The target is an ACT domain-containing protein from Betaproteobacteria.

Target sequence: MKSIKLITEDKPGAMADIVDLLAGQNINIQKIEGEVVDRFAVFELVVDRLDDAMHLFHQHGMRAVSDDLITIRIPDQPGALARVTRELKDAKLSLRGISTLQRQDGYCFVALSTDDDAVARELLKDVLL

Starting minibinder sequence: SKKEKYKKKAETKASRLKDFERLFKDGKHPKEQLIRLIKSQLEKAKKYAEKSGDEKFKEYIKKGEELLKEVES

This is the structural model for those sequences.
């Protein structure tokens, strides 16, 4: 079952705001989990209308990715992302896509995909969201 | 520390209880959906309570179970 990973500011009512937004478009929420990483809340959502939910979040300027993407947190420093890509290359993995999701408090949140995401997730497990 | 990690997770779950109270009071959300979501949060809270040993988790779980009963009624 496909899920959405959504990164928002961690503030009172953040979860309720997400639930309200989806209800306004008649999207059923089967599951929602939220963890805090620094000042951000990372929500994992299971909904009945995934593409509609993704569109809705993007229309509202929210940073949402399909959970089939690998999401990591790395230092917001020169070379930090290059070290990740080098580690993937050294493990013979091809990077298929990469996007910076958010930067704050000295960290950078990145979404990526590879030709073997199971191996990539194990390789990157110390920084995985 | 591992204990501090789970203490922060408990504080997050306590904050989420207020979200569910708001959603229930708004009256705009199906009860079945709210029941599912509250139950999921309580399962996580019980797991974190086991790992943290923090008494705050017991209060959160009790309040969450009270809210769940209210929604189910």
């Amino acid at each position: 079952m496909k899920s959405i990973k959504l990164i928002t500011e961690d503030k009172p009512g953040a979860m309720a705001d997400i639930v309200d937004l989806l209800a306004g478009q008649n999207i059923n929420i089967q599951k929602i989990e939220g963890e805090v990483v620094d000042r951000f809340a990372v929500f994992e959502l299971v909904v009945d209308r995934l593409d509609d939910a993704m569109h809705l979040f993007h229309q509202h300027g929210m940073r949402a990715v399909s959970d089939d993407l690998i999401t990591i947190r790395i230092p917001d420093q020169p070379g930090a992302l290059a070290r990740v890509t080098r580690e993937l290359k050294d493990a013979k993995l091809s990077l298929r896509g990469i996007s910076t999701l958010q930067r704050q408090d000295g960290y950078c949140f990145v979404a990526l995909s590879t030709d073997d995401d199971a191996v990539a997730r194990e390789l990157l497990k110390d920084v995985l969201l | 520390s591992k204990k501090e990690k789970y203490k922060k997770k408990a504080e997050t779950k306590a904050s989420r209880l207020k979200d569910f109270e708001r959603l229930f009071k708004d009256g705009k959300h199906p009860k079945e959906q709210l029941i599912r979501l509250i139950k999921s949060q309580l399962e996580k809270a019980k797991k974190y309570a086991e790992k943290s040993g923090d008494e705050k988790f017991k209060e959160y779980i009790k309040k969450g179970e009270e809210l769940l009963k209210e929604v189910e009624s």

Structures and outcomes are computed rather than measured, with each effect drawn from a comparison of predicted interfaces.

The first variant makes the binder substitutions D26->S and Q33->F. D26 in helix 1 lies near the like-charged target D20, and Q33 in helix 2 grazes target V19, N28 and I29. There is reason to expect that the pair strengthens binding. S26 makes no stable contact, while F33 rests against target V19 and I29. Less repulsion, more hydrophobic contact or both may be responsible. This variant becomes the parent, the design on which further substitutions are made.

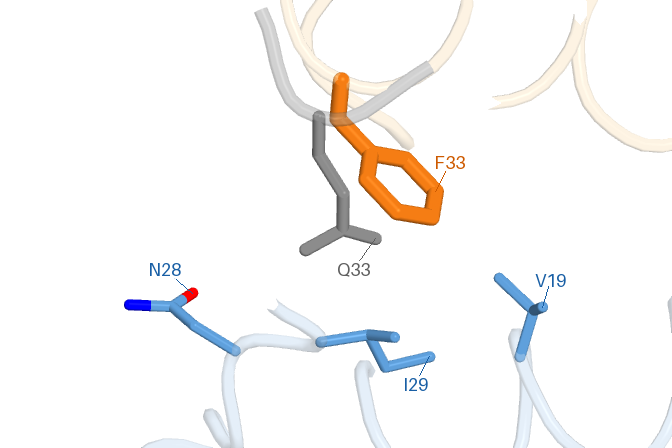
Q33->F beside target V19, N28 and I29, with the old side chain gray, the new one orange and target residues blue. Dashes in these pictures mark polar contacts in a single prediction; the text goes by what most predictions agree on, which may be fewer bonds.

L23->A and K44->L alter a helix 1 leucine that touches target A16 and V19 and a helix 2 lysine that lies against target E33. The resulting binder is predicted to be far looser than the parent, which is retained. No reliable pose emerges. Alanine may leave the hydrophobic patch poorly covered, and leucine cannot complement an acidic neighbour.

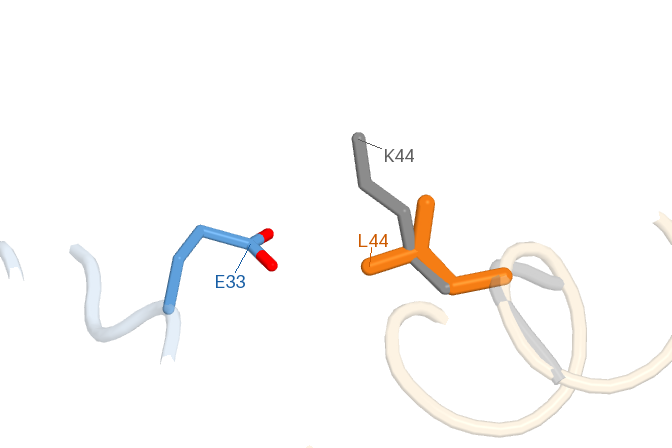
K44->L near target E33, with the variant overlaid on the parent's pose.

K13->H and R22->E both fall in helix 1. K13 forms salt bridges with target E33 and E35 and a hydrogen bond to the G34 backbone, while R22 touches target A16 and pairs with D17 and D20. Introduced together, the substitutions are a large predicted setback for binding and are discarded. H13 only brushes target G34 and E35, and E22 has no lasting contact. An acid facing two aspartates is probably repelled.

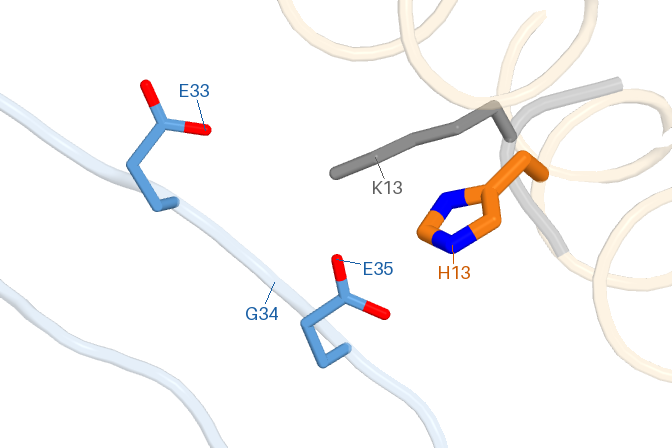
K13->H beside target E33, G34 and E35.

K13->F replaces the same lysine, and F33->N replaces the ring lying on target V19 and I29. In this variant, predicted recognition of the target is about the same, and the parent stays. F13 has no persistent contact and N33 just reaches target N28, while binder D19 and F20 gain contact with target M15. These gains may offset the losses, but neither K13 nor F33 appears indispensable.

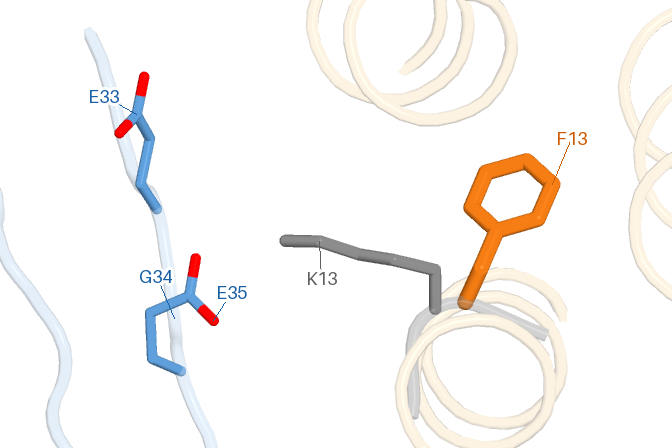
K13->F beside target E33, G34 and E35.

L23->E and R36->K change the leucine on target A16 and V19 and a helix 2 arginine that hydrogen-bonds to the target I29 backbone. If both are engineered into the binder, the target is expected to find it a far looser partner, so neither is kept. The variant cannot be placed with confidence. Burying a carboxylate against nonpolar residues is a plausible cause, although the shorter lysine may also contribute.

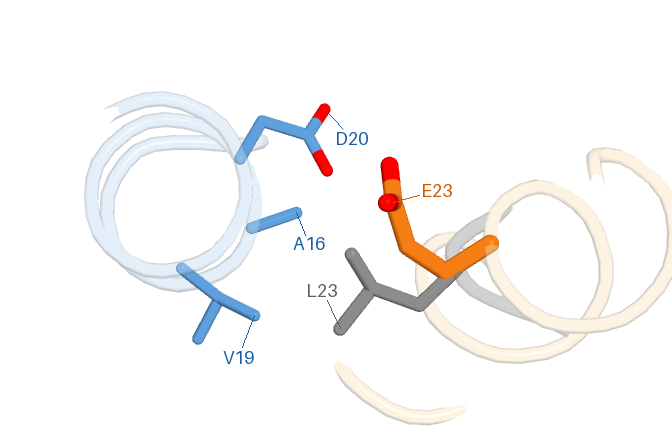
L23->E near target A16, V19 and D20.

K13->Y and K44->Q replace two lysines that meet target E33, the first also reaching G34 and E35. There is reason to expect much weaker binding, and the parent stands. Y13 keeps a hydrogen bond to the target G34 backbone, but Q44 holds no stable contact. Removing two positive charges beside an acidic strand may cost more than removing one.

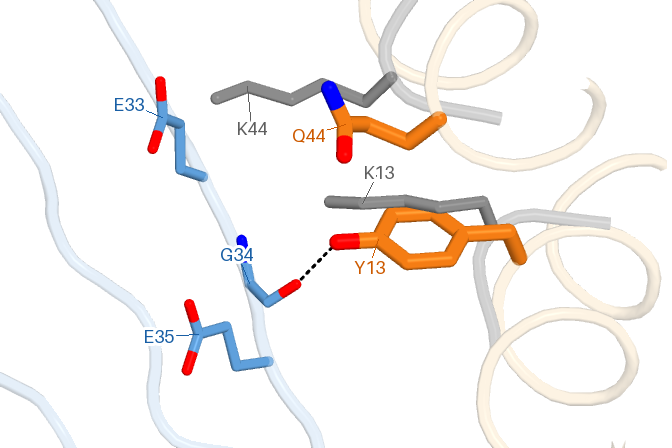
K13->Y and K44->Q beside target E33, G34 and E35.

L23->V alone shortens the side chain lying on target A16 and V19. The resulting binder is modelled as far looser than the parent and is set aside. V23 still touches both residues, but binder D19 loses its contact with target G13 and its hydrogen bond to the M15 backbone, and binder R16 leaves target F43. The shorter, beta-branched side chain may change how helix 1 sits.

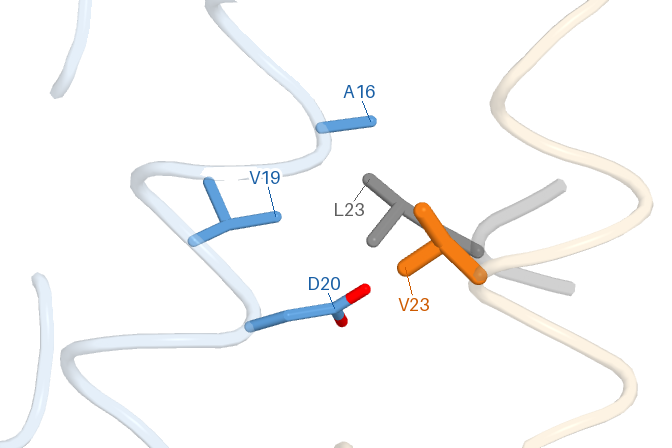
L23->V near target A16, V19 and D20.

R22->M replaces the arginine that touches target A16 and bridges to D17 and D20. Introduced into the parent, it is a large setback for predicted binding and is not retained. M22 contacts target G13 and A16 but cannot form salt bridges, and binder K13 loses its links to target G34 and E35. Nonpolar contact apparently cannot stand in for positive charge here.

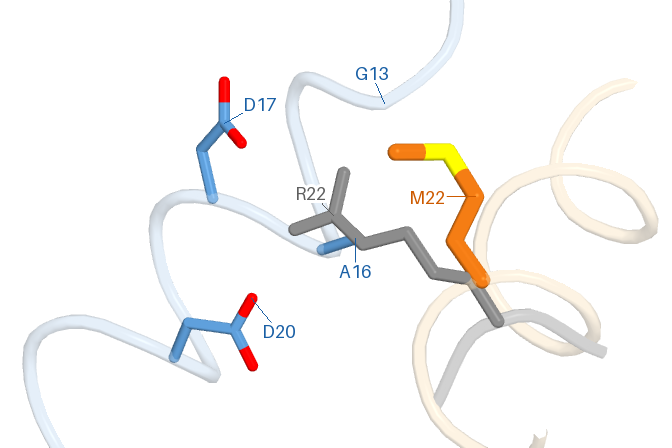
R22->M among target G13, A16, D17 and D20.

D19->M is combined with K44->R. D19 in helix 1 touches target G13 and A16 and hydrogen-bonds to the backbone of M15 and A16, while K44 lies against target E33. In this variant, computed recognition is far poorer, and the parent is kept. No dependable pose is available. Aspartate suits the exposed backbone amides at the start of a helix, so losing it is a likely cause, though its effect is not separated from that of K44->R.

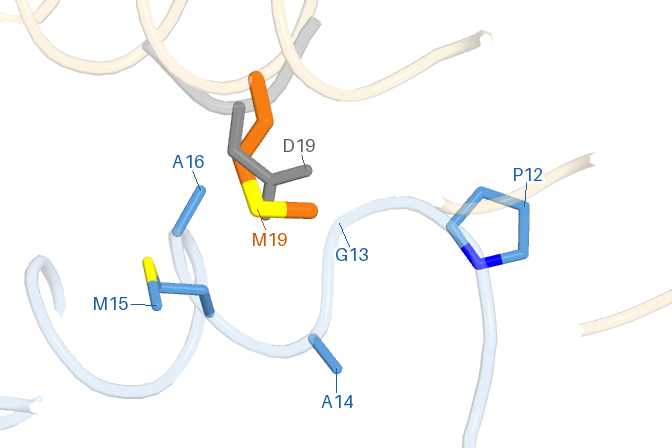
D19->M near target P12, G13, A14, M15 and A16, with the variant overlaid on the parent's pose.

K9->N and Q41->D alter a helix 1 lysine paired with target E35 and a helix 2 glutamine hydrogen-bonded to the target I32 backbone. With both built in, the target is expected to find the binder a looser partner, and they are dropped. N9 skims target E35 and V36, and D41 makes no lasting contact. Binder K5 picks up target E35, but binder K13 loses its salt bridges and backbone bond. A more negative binder surface probably suits this acidic strand less well.

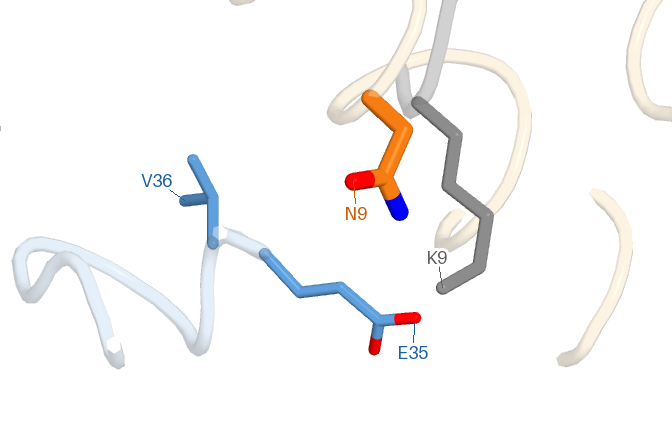
K9->N beside target E35 and V36.

H29->T changes a binder loop residue that rests on target V19 and D20 and hydrogen-bonds to the latter. There is reason to expect that it weakens binding greatly, so H29 stays. T29 touches only target V19, which binder F33 no longer contacts. Threonine may be too short to reach the aspartate or support the neighbouring ring.

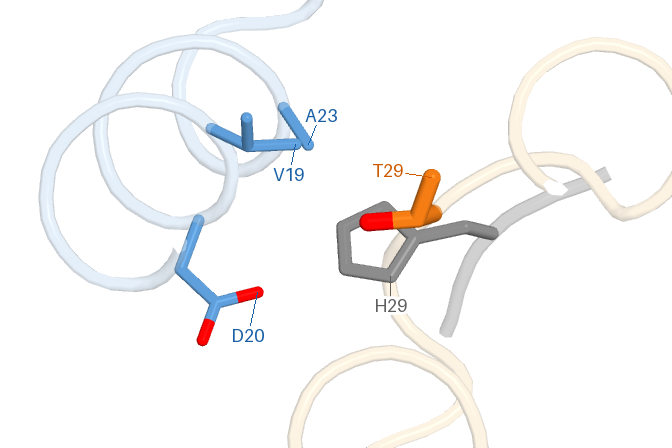
H29->T near target V19, D20 and A23.

K13->H, now alone, replaces the lysine linked to target E33, G34 and E35. The resulting binder is predicted to be looser than the parent and is not carried forward. H13 makes only glancing contact with target G34 and E35. Lost salt bridges may matter, but the K13->F variant also lacks them with little net change, so they are an incomplete explanation. The larger decline when R22->E accompanies this substitution suggests that R22->E carries its own cost.

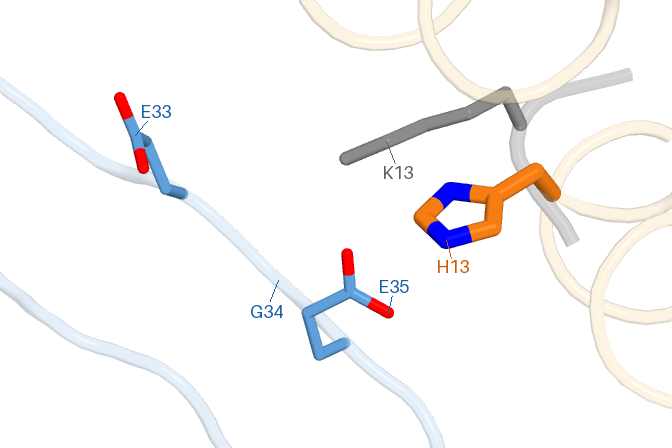
K13->H next to target E33, G34 and E35.

H29->K puts lysine in place of the loop histidine on target V19 and D20. Introduced into the parent, it is a severe predicted setback for binding and is discarded. The pose is too uncertain to assign contacts. Together with H29->T, this suggests that the ring's shape and hydrogen bonding matter more than simply offering the aspartate a positive charge.

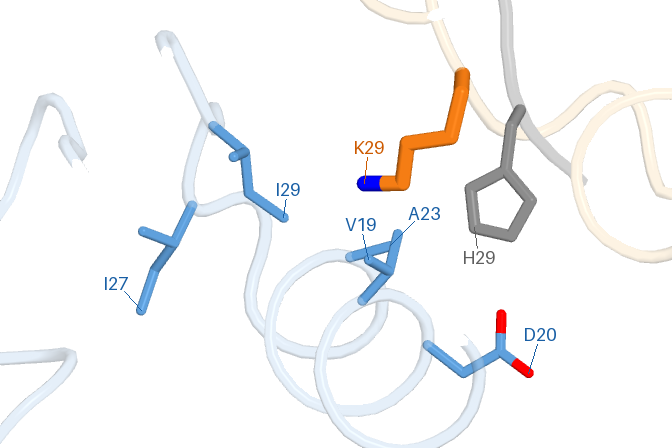
H29->K among target V19, D20, A23, I27 and I29.

K44->E reverses the charge of the helix 2 residue lying against target E33. In this variant, modelled recognition is poorer, and the parent remains. E44 sits close to target E33, and binder K13 loses its bonds to target G34 and E35. Repulsion between the glutamates probably unsettles this part of the interface.

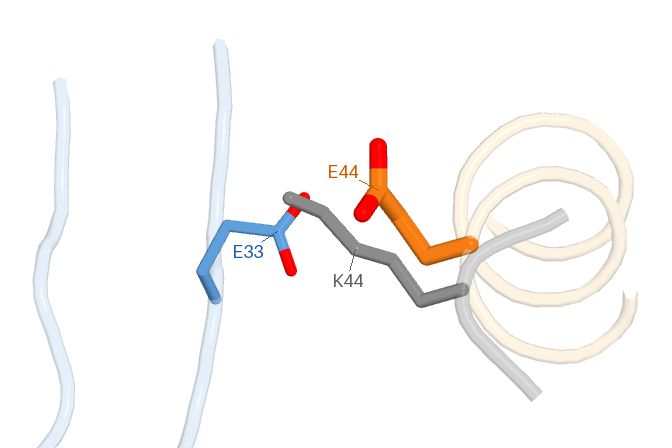
K44->E beside target E33.

R16->Y changes a helix 1 arginine that lies against target M15 and F43. With tyrosine engineered in, the target is expected to find the binder a tighter partner, and this variant becomes the parent. Y16 contacts target M15 and G34, binder D19 regains side-by-side contact with target M15, and binder R36 gains a hydrogen bond to the target Q30 backbone. An aromatic ring plausibly suits this largely nonpolar site better than a charged group.

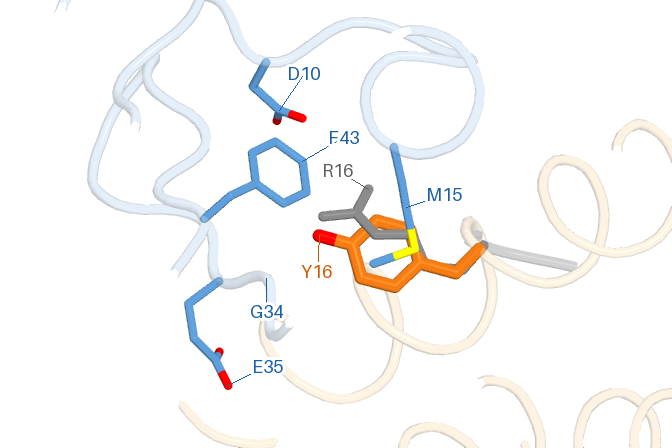
R16->Y among target D10, M15, G34, E35 and F43.

L23->V is made in the Y16 parent, where the leucine again touches target A16 and V19. There is reason to expect far weaker binding, and L23 is retained. V23 keeps both contacts, but binder R22 loses target A16 and binder R36 loses its bond to target Q30. The same result in two parents suggests that leucine's length and shape matter beyond its hydrophobicity.

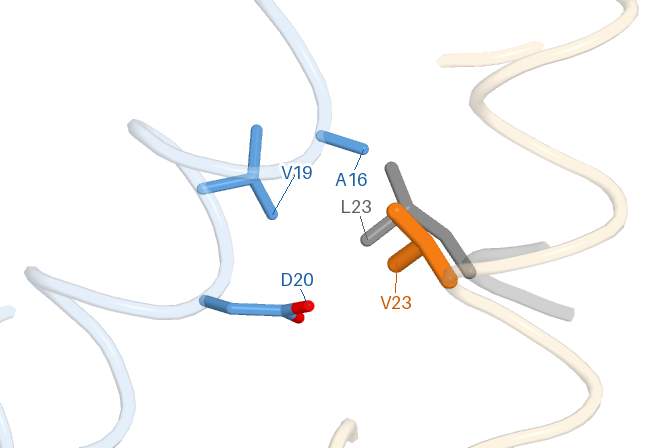
L23->V beside target A16, V19 and D20.

The best design overall carries D26->S, Q33->F and R16->Y. It is predicted to bind far better than the starting design, and its interface is modelled with confidence.

Final sequence: SKKEKYKKKAETKASYLKDFERLFKSGKHPKEFLIRLIKSQLEKAKKYAEKSGDEKFKEYIKKGEELLKEVES

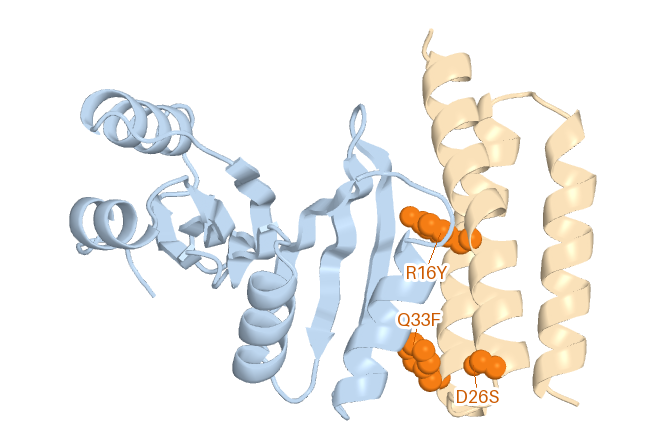
The whole final complex, with the target pale blue, the binder pale orange and side chains that differ from the start as orange spheres.

Against the target helix, the predictions favor leucine at binder position 23 to cover target A16 and V19, arginine at 22 to pair with target D17 and D20, and histidine at 29 to meet target V19 and D20. They prefer tyrosine to arginine at 16, beside target M15 and G34. With support only from paired substitutions, they also favor aspartate at 19 for the backbone at the start of that helix, and a neutral residue at 26 together with phenylalanine at 33, although that ring appears replaceable.

Along the target strands, the predictions favor lysine at binder position 44 beside target E33 and, less certainly, lysines at 9 and 13 facing target E35 and G34, with binder R36 and Q41 supplying hydrogen bonds. They disfavor acids near the target's carboxylates, a shorter side chain at 23, loss of the positive charge at 22, histidine at 13, and threonine or lysine at 29.